# Editing a minibinder against flagellar FliJ

The target is the flagellar protein FliJ.

Target sequence: MASRSQLETLIDLAQRETDDAAKRLGAALKAVDDSQQKLDMLANYREDYAQRFQATMADGMTPMAYRNFQAFMGKLDSAILGQQEVVNFARVRSDQEKTAWQAAERKRMSYTTLDTRAQEHALKLENKRDQKAMDEHAARQAYYKR

Starting binder: SDEDKREVFRRLARIIIRDFRRRLRRADDPDAIAFIKADFRADLQYLRGMFEGSGVFGDDELRDELRRITRRALA

In silico complex, binder last:
Amino acid sequence: MASRSQLETLIDLAQRETDDAAKRLGAALKAVDDSQQKLDMLANYREDYAQRFQATMADGMTPMAYRNFQAFMGKLDSAILGQQEVVNFARVRSDQEKTAWQAAERKRMSYTTLDTRAQEHALKLENKRDQKAMDEHAARQAYYKR
Amino acid sequence: SDEDKREVFRRLARIIIRDFRRRLRRADDPDAIAFIKADFRADLQYLRGMFEGSGVFGDDELRDELRRITRRALA
Repeated sequence: MASRSQLETLIDLAQRETDDAAKRLGAALKAVDDSQQKLDMLANYREDYAQRFQATMADGMTPMAYRNFQAFMGKLDSAILGQQEVVNFARVRSDQEKTAWQAAERKRMSYTTLDTRAQEHALKLENKRDQKAMDEHAARQAYYKR
Repeated sequence: SDEDKREVFRRLARIIIRDFRRRLRRADDPDAIAFIKADFRADLQYLRGMFEGSGVFGDDELRDELRRITRRALA
């Protein structure tokens, strides 16, 4: 069974581990947000390009212009697919960091619970000792007053 | 954000350069090479149009970036 001093050390170490995990999780969540913003931006560019393509086609379009629009659309789609993989990776990473943070937090809470129980037990023993001393003092006073 | 727009620009630039180089490696006649170069120029015009007036690049800065892309593609 861990001593009170060992529990305090374990709590301090677990707090450091939890803080480190929280920093990693925060960074991972920022990476998800940043990568998603880039994907949204690419999607907006694609929508604008598609609208311009439809407008140009309605006015009449040369075969070369049609080919150039289609080729660039393909490259834009390629960029979107690549950015989607970045978002997917960032989300997997954030899930891993969240799991790590939750594990660190559960460990910290378990040590805190054990420390609280140890403190309550120590206080109970001290109260029992004090009550015994008070009872002995009262008995001694009664004996000598007789 | 402005840095996000710059990263999108760089991603598209890398795709354009990679495609150009890949096609040039496989090309073995002057007509194919000329066609590939024309496609590359068209891609750069669309990239320019996408970022022209965006506020991220000044006109001179965008021109310099497009020239840098051309130099990297031909290196």

All structures and binding outcomes here are computed predictions, not measurements.

## Candidate 1: D4I/D43W/M50L

D4I/D43W/M50L leaves the binder's predicted hold far looser than that of the starting sequence, our first working design. The edits remove salt bridges from binder Asp4 to target Lys38 and from binder Asp43 to target Lys75, and replace a methionine resting on target Tyr45, Phe72 and Leu76. Losing the bridges may hurt, but no reliable pose emerges and no single edit can be blamed.

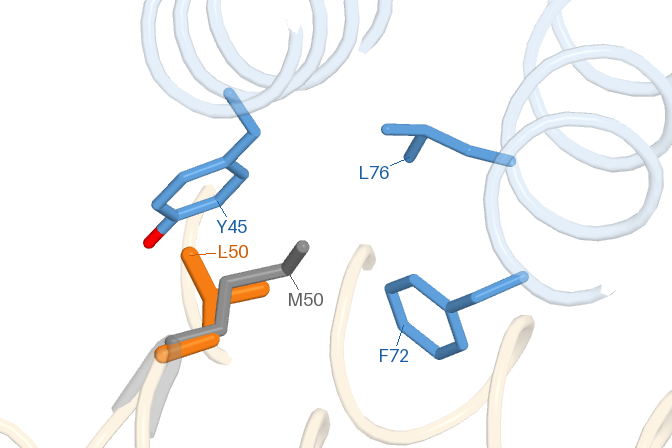
M50L laid onto the earlier pose, with the old side chain gray, the new one orange, and target Tyr45, Phe72 and Leu76 blue. The close-ups each come from a single predicted structure, whose polar contacts are dashed; the text goes by what most predictions agree on, which may be fewer bonds.

## Candidate 2: L12F

The L12F mutant is expected to bind far less avidly than the working design. Binder Leu12, on helix 1, sits against target Leu76 and Ala79. The mutant cannot be placed with confidence; a rigid ring is plausibly too bulky for this spot.

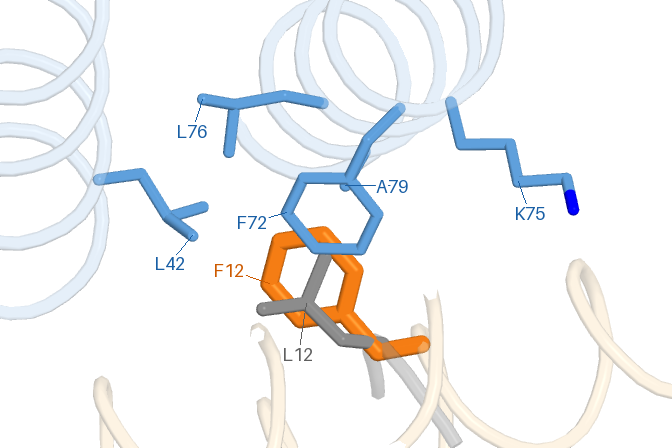
L12F near target Leu42, Phe72, Leu76 and Ala79.

## Candidate 3: R11A

Relative to the working design, R11A is predicted to bind worse. Binder Arg11 lies against target Ala79 and hydrogen-bonds to Gln83, whereas alanine keeps no lasting contact. Binder Ile16 picks up target Lys75, apparently without making up the loss.

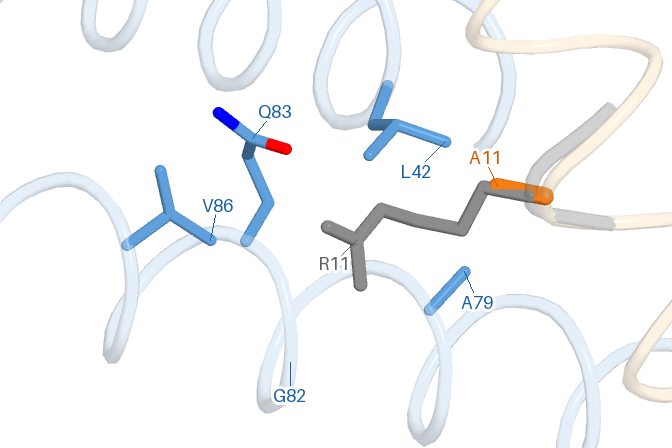
R11A opposite target Ala79, Gly82 and Gln83.

## Candidate 4: Y46N

The Y46N variant is predicted to be a far better binder than the working design. Binder Tyr46, on helix 2, presses against target Tyr49, Asn68, Phe69 and Phe72. Asparagine keeps Tyr49 and Phe72 and adds a hydrogen bond to Tyr49, while binder Ile16 meets target Lys75. A compact amide may suit this aromatic patch by offering a polar partner with less crowding. Y46N is carried forward.

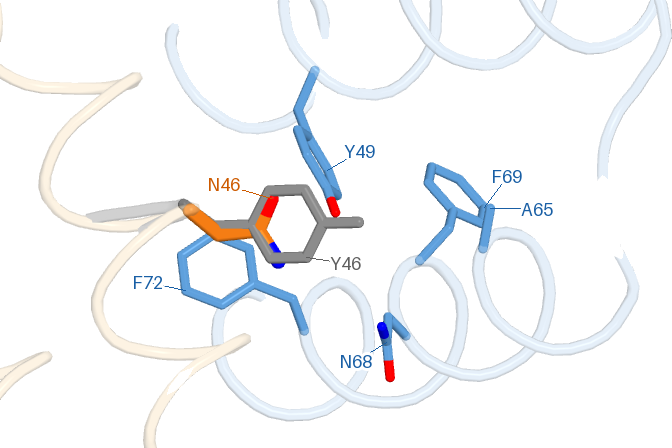
Y46N beside target Tyr49, Asn68, Phe69 and Phe72.

## Candidate 5: K5R/R11E/N46G

K5R/R11E/N46G leaves the modelled grip far looser than the working design's. Binder Lys5 had touched target Met41, while binder Arg11 and Asn46 had hydrogen-bonded to target Gln83 and Tyr49, respectively. Glutamate reverses a charge, and glycine removes the amide and can destabilize a helix. With no trustworthy pose, these remain suspects only.

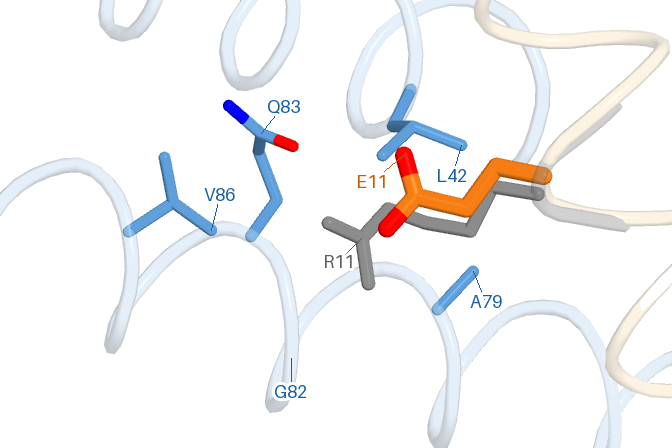
R11E opposite target Ala79, Gly82 and Gln83.

## Candidate 6: L12F/D43N/L47N

The L12F/D43N/L47N mutant is expected to bind much less avidly than the working design. Its pose is unresolved. L12F, facing target Leu76 and Ala79, was already costly alone. D43N also removes the charge paired with target Lys75, and L47N makes a residue that grazes target Phe72 polar, though their shares are unknown.

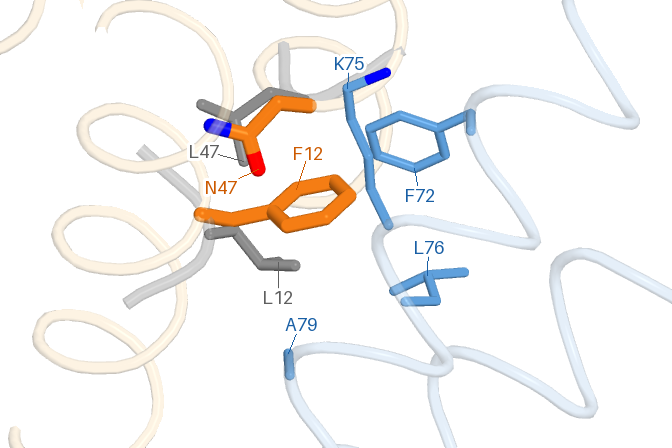
L12F and L47N laid onto the earlier pose, near target Phe72, Lys75, Leu76 and Ala79.

## Candidate 7: V8F/D43Y/F51Y

Relative to the working design, V8F/D43Y/F51Y is predicted to bind far worse. Binder Val8 nestles among target Lys38, Leu42 and Tyr45, where phenylalanine may not fit. D43Y gives up the bridge to target Lys75, and F51Y adds a hydroxyl to a ring touching target Tyr45. There is no dependable pose to help separate these effects.

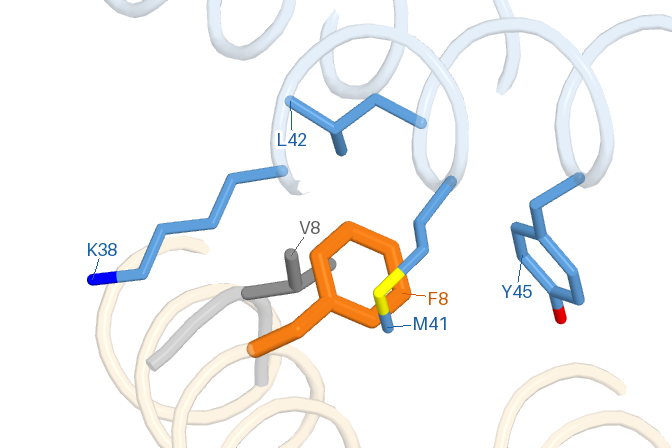
V8F among target Lys38, Met41, Leu42 and Tyr45.

## Candidate 8: F35Y

The F35Y variant is computed to be about as good a binder as the working design. Either ring leans on target Arg67, and tyrosine also reaches target Met64. That extra contact brings no evident gain, so the binder keeps Phe35.

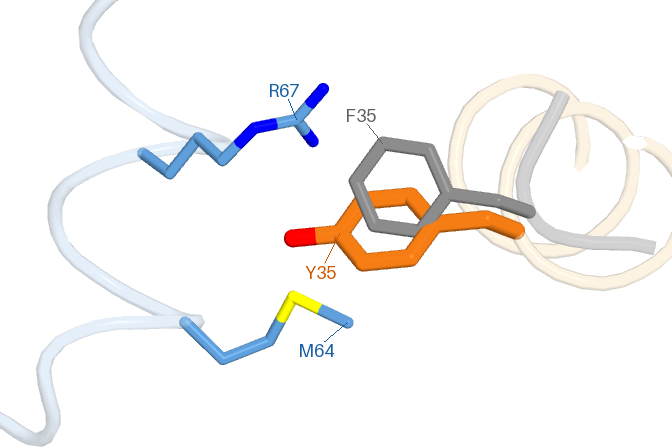
F35Y beside target Met64 and Arg67.

## Candidate 9: I16A

I16A leaves the expected hold far looser than the working design's. Binder Ile16 rests on target Lys75, which alanine only brushes. Binder Val8 also loses target Lys38, and binder Ile15 loses target Ser78. Such scattered losses suggest that isoleucine helps seat helix 1 as a whole.

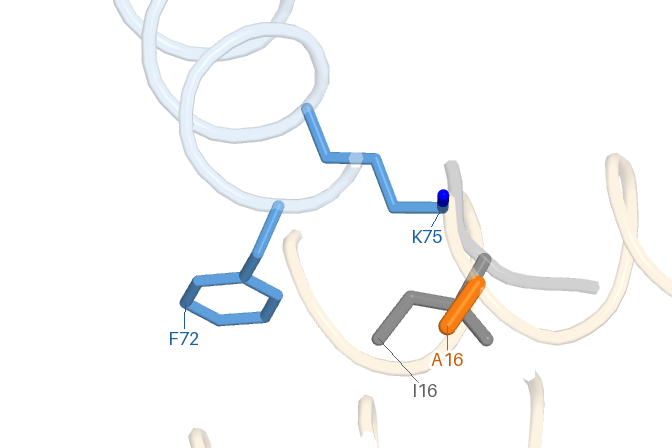
I16A near target Phe72 and Lys75.

## Candidate 10: S1I

The S1I mutant is expected to bind much as the working design does. Binder Ser1 skims target Met41, and isoleucine makes fuller contact. This terminal loop may be too mobile for that to matter, and the edit is dropped.

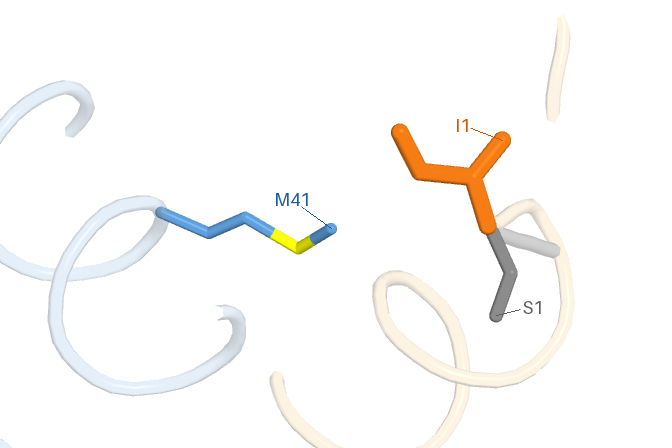
S1I beside target Met41.

## Candidate 11: I16Q

Relative to the working design, I16Q is computed to bind far worse. The isoleucine against target Lys75 becomes polar, and no convincing pose results. Together with I16A, this suggests that binder position 16 needs both bulk and hydrophobicity.

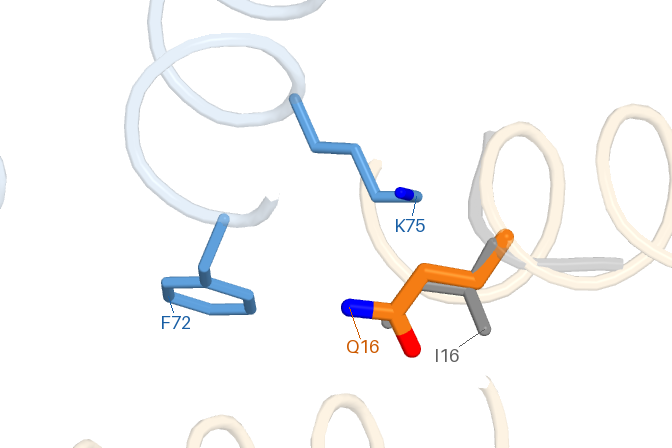
I16Q laid onto the earlier pose, near target Phe72 and Lys75.

## Candidate 12: K5H

The K5H variant is predicted to be a better binder than the working design. Binder Lys5 contacts only target Met41. Histidine keeps that contact and also lies against target Tyr45 and hydrogen-bonds to it. This likely outweighs binder Val8 losing target Lys38. K5H joins Y46N in the working design.

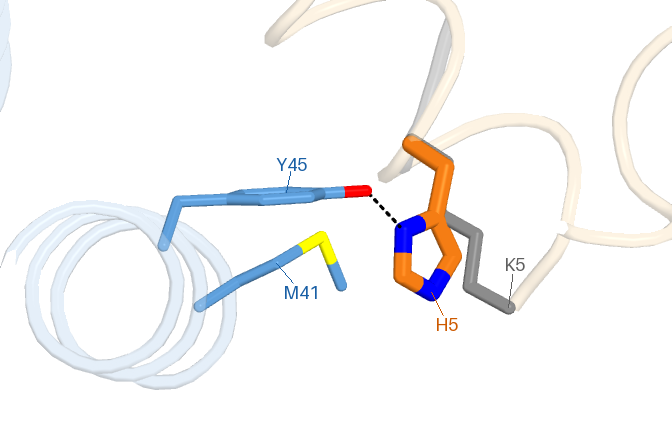
K5H beside target Met41 and Tyr45.

## Candidate 13: R11A

R11A now leaves the working design's predicted hold about as it was. Alanine gives up arginine's contacts with target Ala79 and Gln83, including the hydrogen bond. The same edit hurt in candidate 3, so binder Asn46 and His5 may have made those contacts dispensable. Arg11 nevertheless stays.

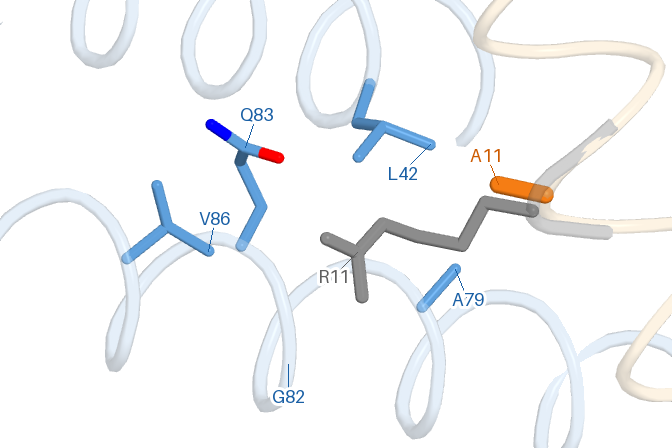
R11A opposite target Ala79, Gly82 and Gln83.

## Candidate 14: R11M/I15M/D19N

The R11M/I15M/D19N mutant is expected to bind about as avidly as the working design. Binder Met11 trades target Ala79 and Gln83 for Lys38 and Leu42. Binder Met15 keeps target Lys75 but loses Ser78 and Ala79, and binder Asn19 forfeits the salt bridge to Lys75.

Elsewhere, binder Leu12 gains target Leu42, and binder Met50 gains a backbone hydrogen bond to target Arg52. Binder Asp4 and Ile16 lose their packing against target Lys38 and Lys75, respectively, and binder Arg23 approaches the like-charged target Lys75. Gains and losses may cancel; none of the edits is kept.

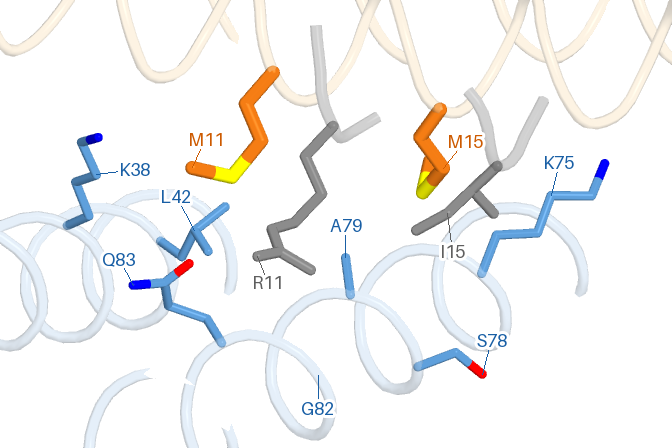
R11M and I15M near target Lys38, Leu42, Lys75 and Ala79.

## Candidate 15: H5N/L12V/F35Y

Relative to the working design, H5N/L12V/F35Y is predicted to bind about the same. Binder Asn5 preserves the hydrogen bond to target Tyr45 but no longer lies against it. Binder Val12 touches target Phe72 as well as Leu76, and binder Tyr35 hydrogen-bonds to target Arg67. Binder Ile16 again loses target Lys75 at no net cost, so that contact alone seems not to explain its importance. The working design is unchanged.

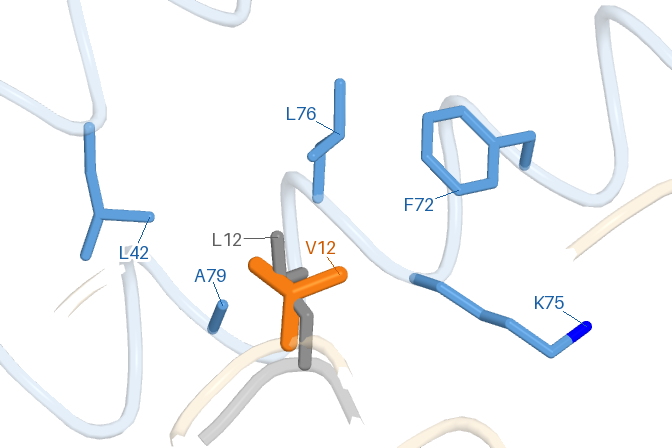
L12V near target Leu42, Phe72 and Leu76.

## Candidate 16: L12I/I15V/M50L

The L12I/I15V/M50L variant is predicted to be a better binder than the working design. Binder Ile12 spans target Leu42, Phe72 and Leu76, where leucine reached only Leu76. Binder Val15 retains target Lys75, Ser78 and Ala79. Binder Leu50 keeps target Tyr45 and Phe72 while swapping Leu76 for Tyr49, and binder Val8 regains target Lys38. A snugger hydrophobic fit is plausible, though no one edit can take the credit. All three are kept.

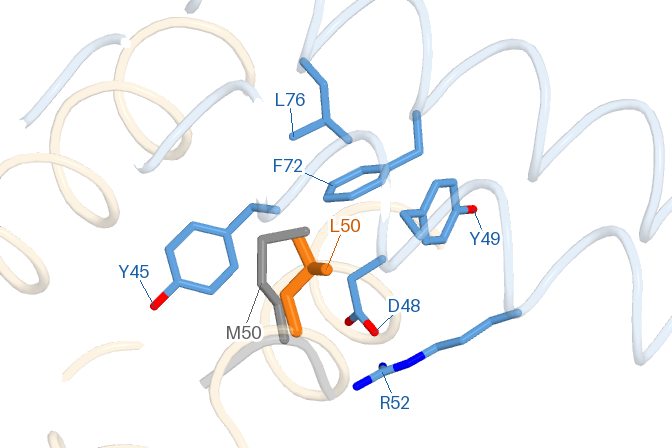
M50L among target Tyr45, Tyr49, Phe72 and Leu76.

## The final design and what FliJ wants

Candidate 16 is the best overall. It carries K5H/L12I/I15V/Y46N/M50L, has a confidently modelled interface, and is predicted to bind far better than the start.

Final binder: SDEDHREVFRRIARVIIRDFRRRLRRADDPDAIAFIKADFRADLQNLRGLFEGSGVFGDDELRDELRRITRRALA

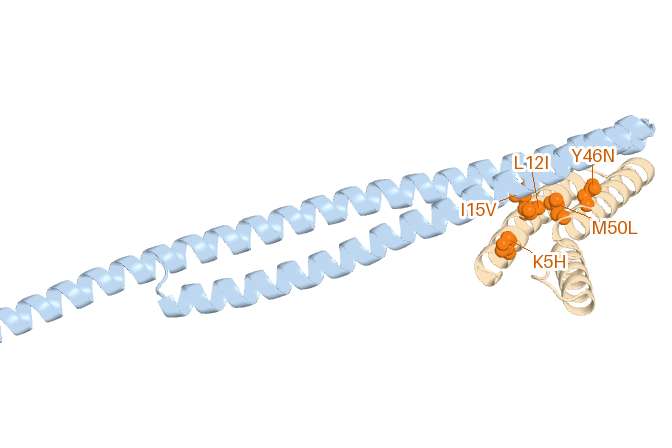
The final complex, with the target pale blue, the binder pale orange, and side chains that differ from the start as orange spheres.

The predictions favor medium-sized aliphatic side chains at binder positions 8, 12, 15 and 50, covering the target's helical face around Leu42, Tyr45, Phe72, Leu76 and Ala79, with isoleucine retained at 16. They also favor compact hydrogen-bonding partners for the target's tyrosines: binder Asn46 for Tyr49 and binder His5 for Tyr45.

Binder Glu7 pairs with target Lys38, and binder Asp19 and Asp43 with target Lys75. Asp43 is prudent to keep, since every candidate replacing it fared far worse, though always alongside other edits. Binder positions 1 and 35 look tolerant, as does 11 once His5 and Asn46 are present. The predictions argue against phenylalanine at binder position 12, a small or polar residue at 16 and, less certainly, a large ring at 8 or glycine at 46.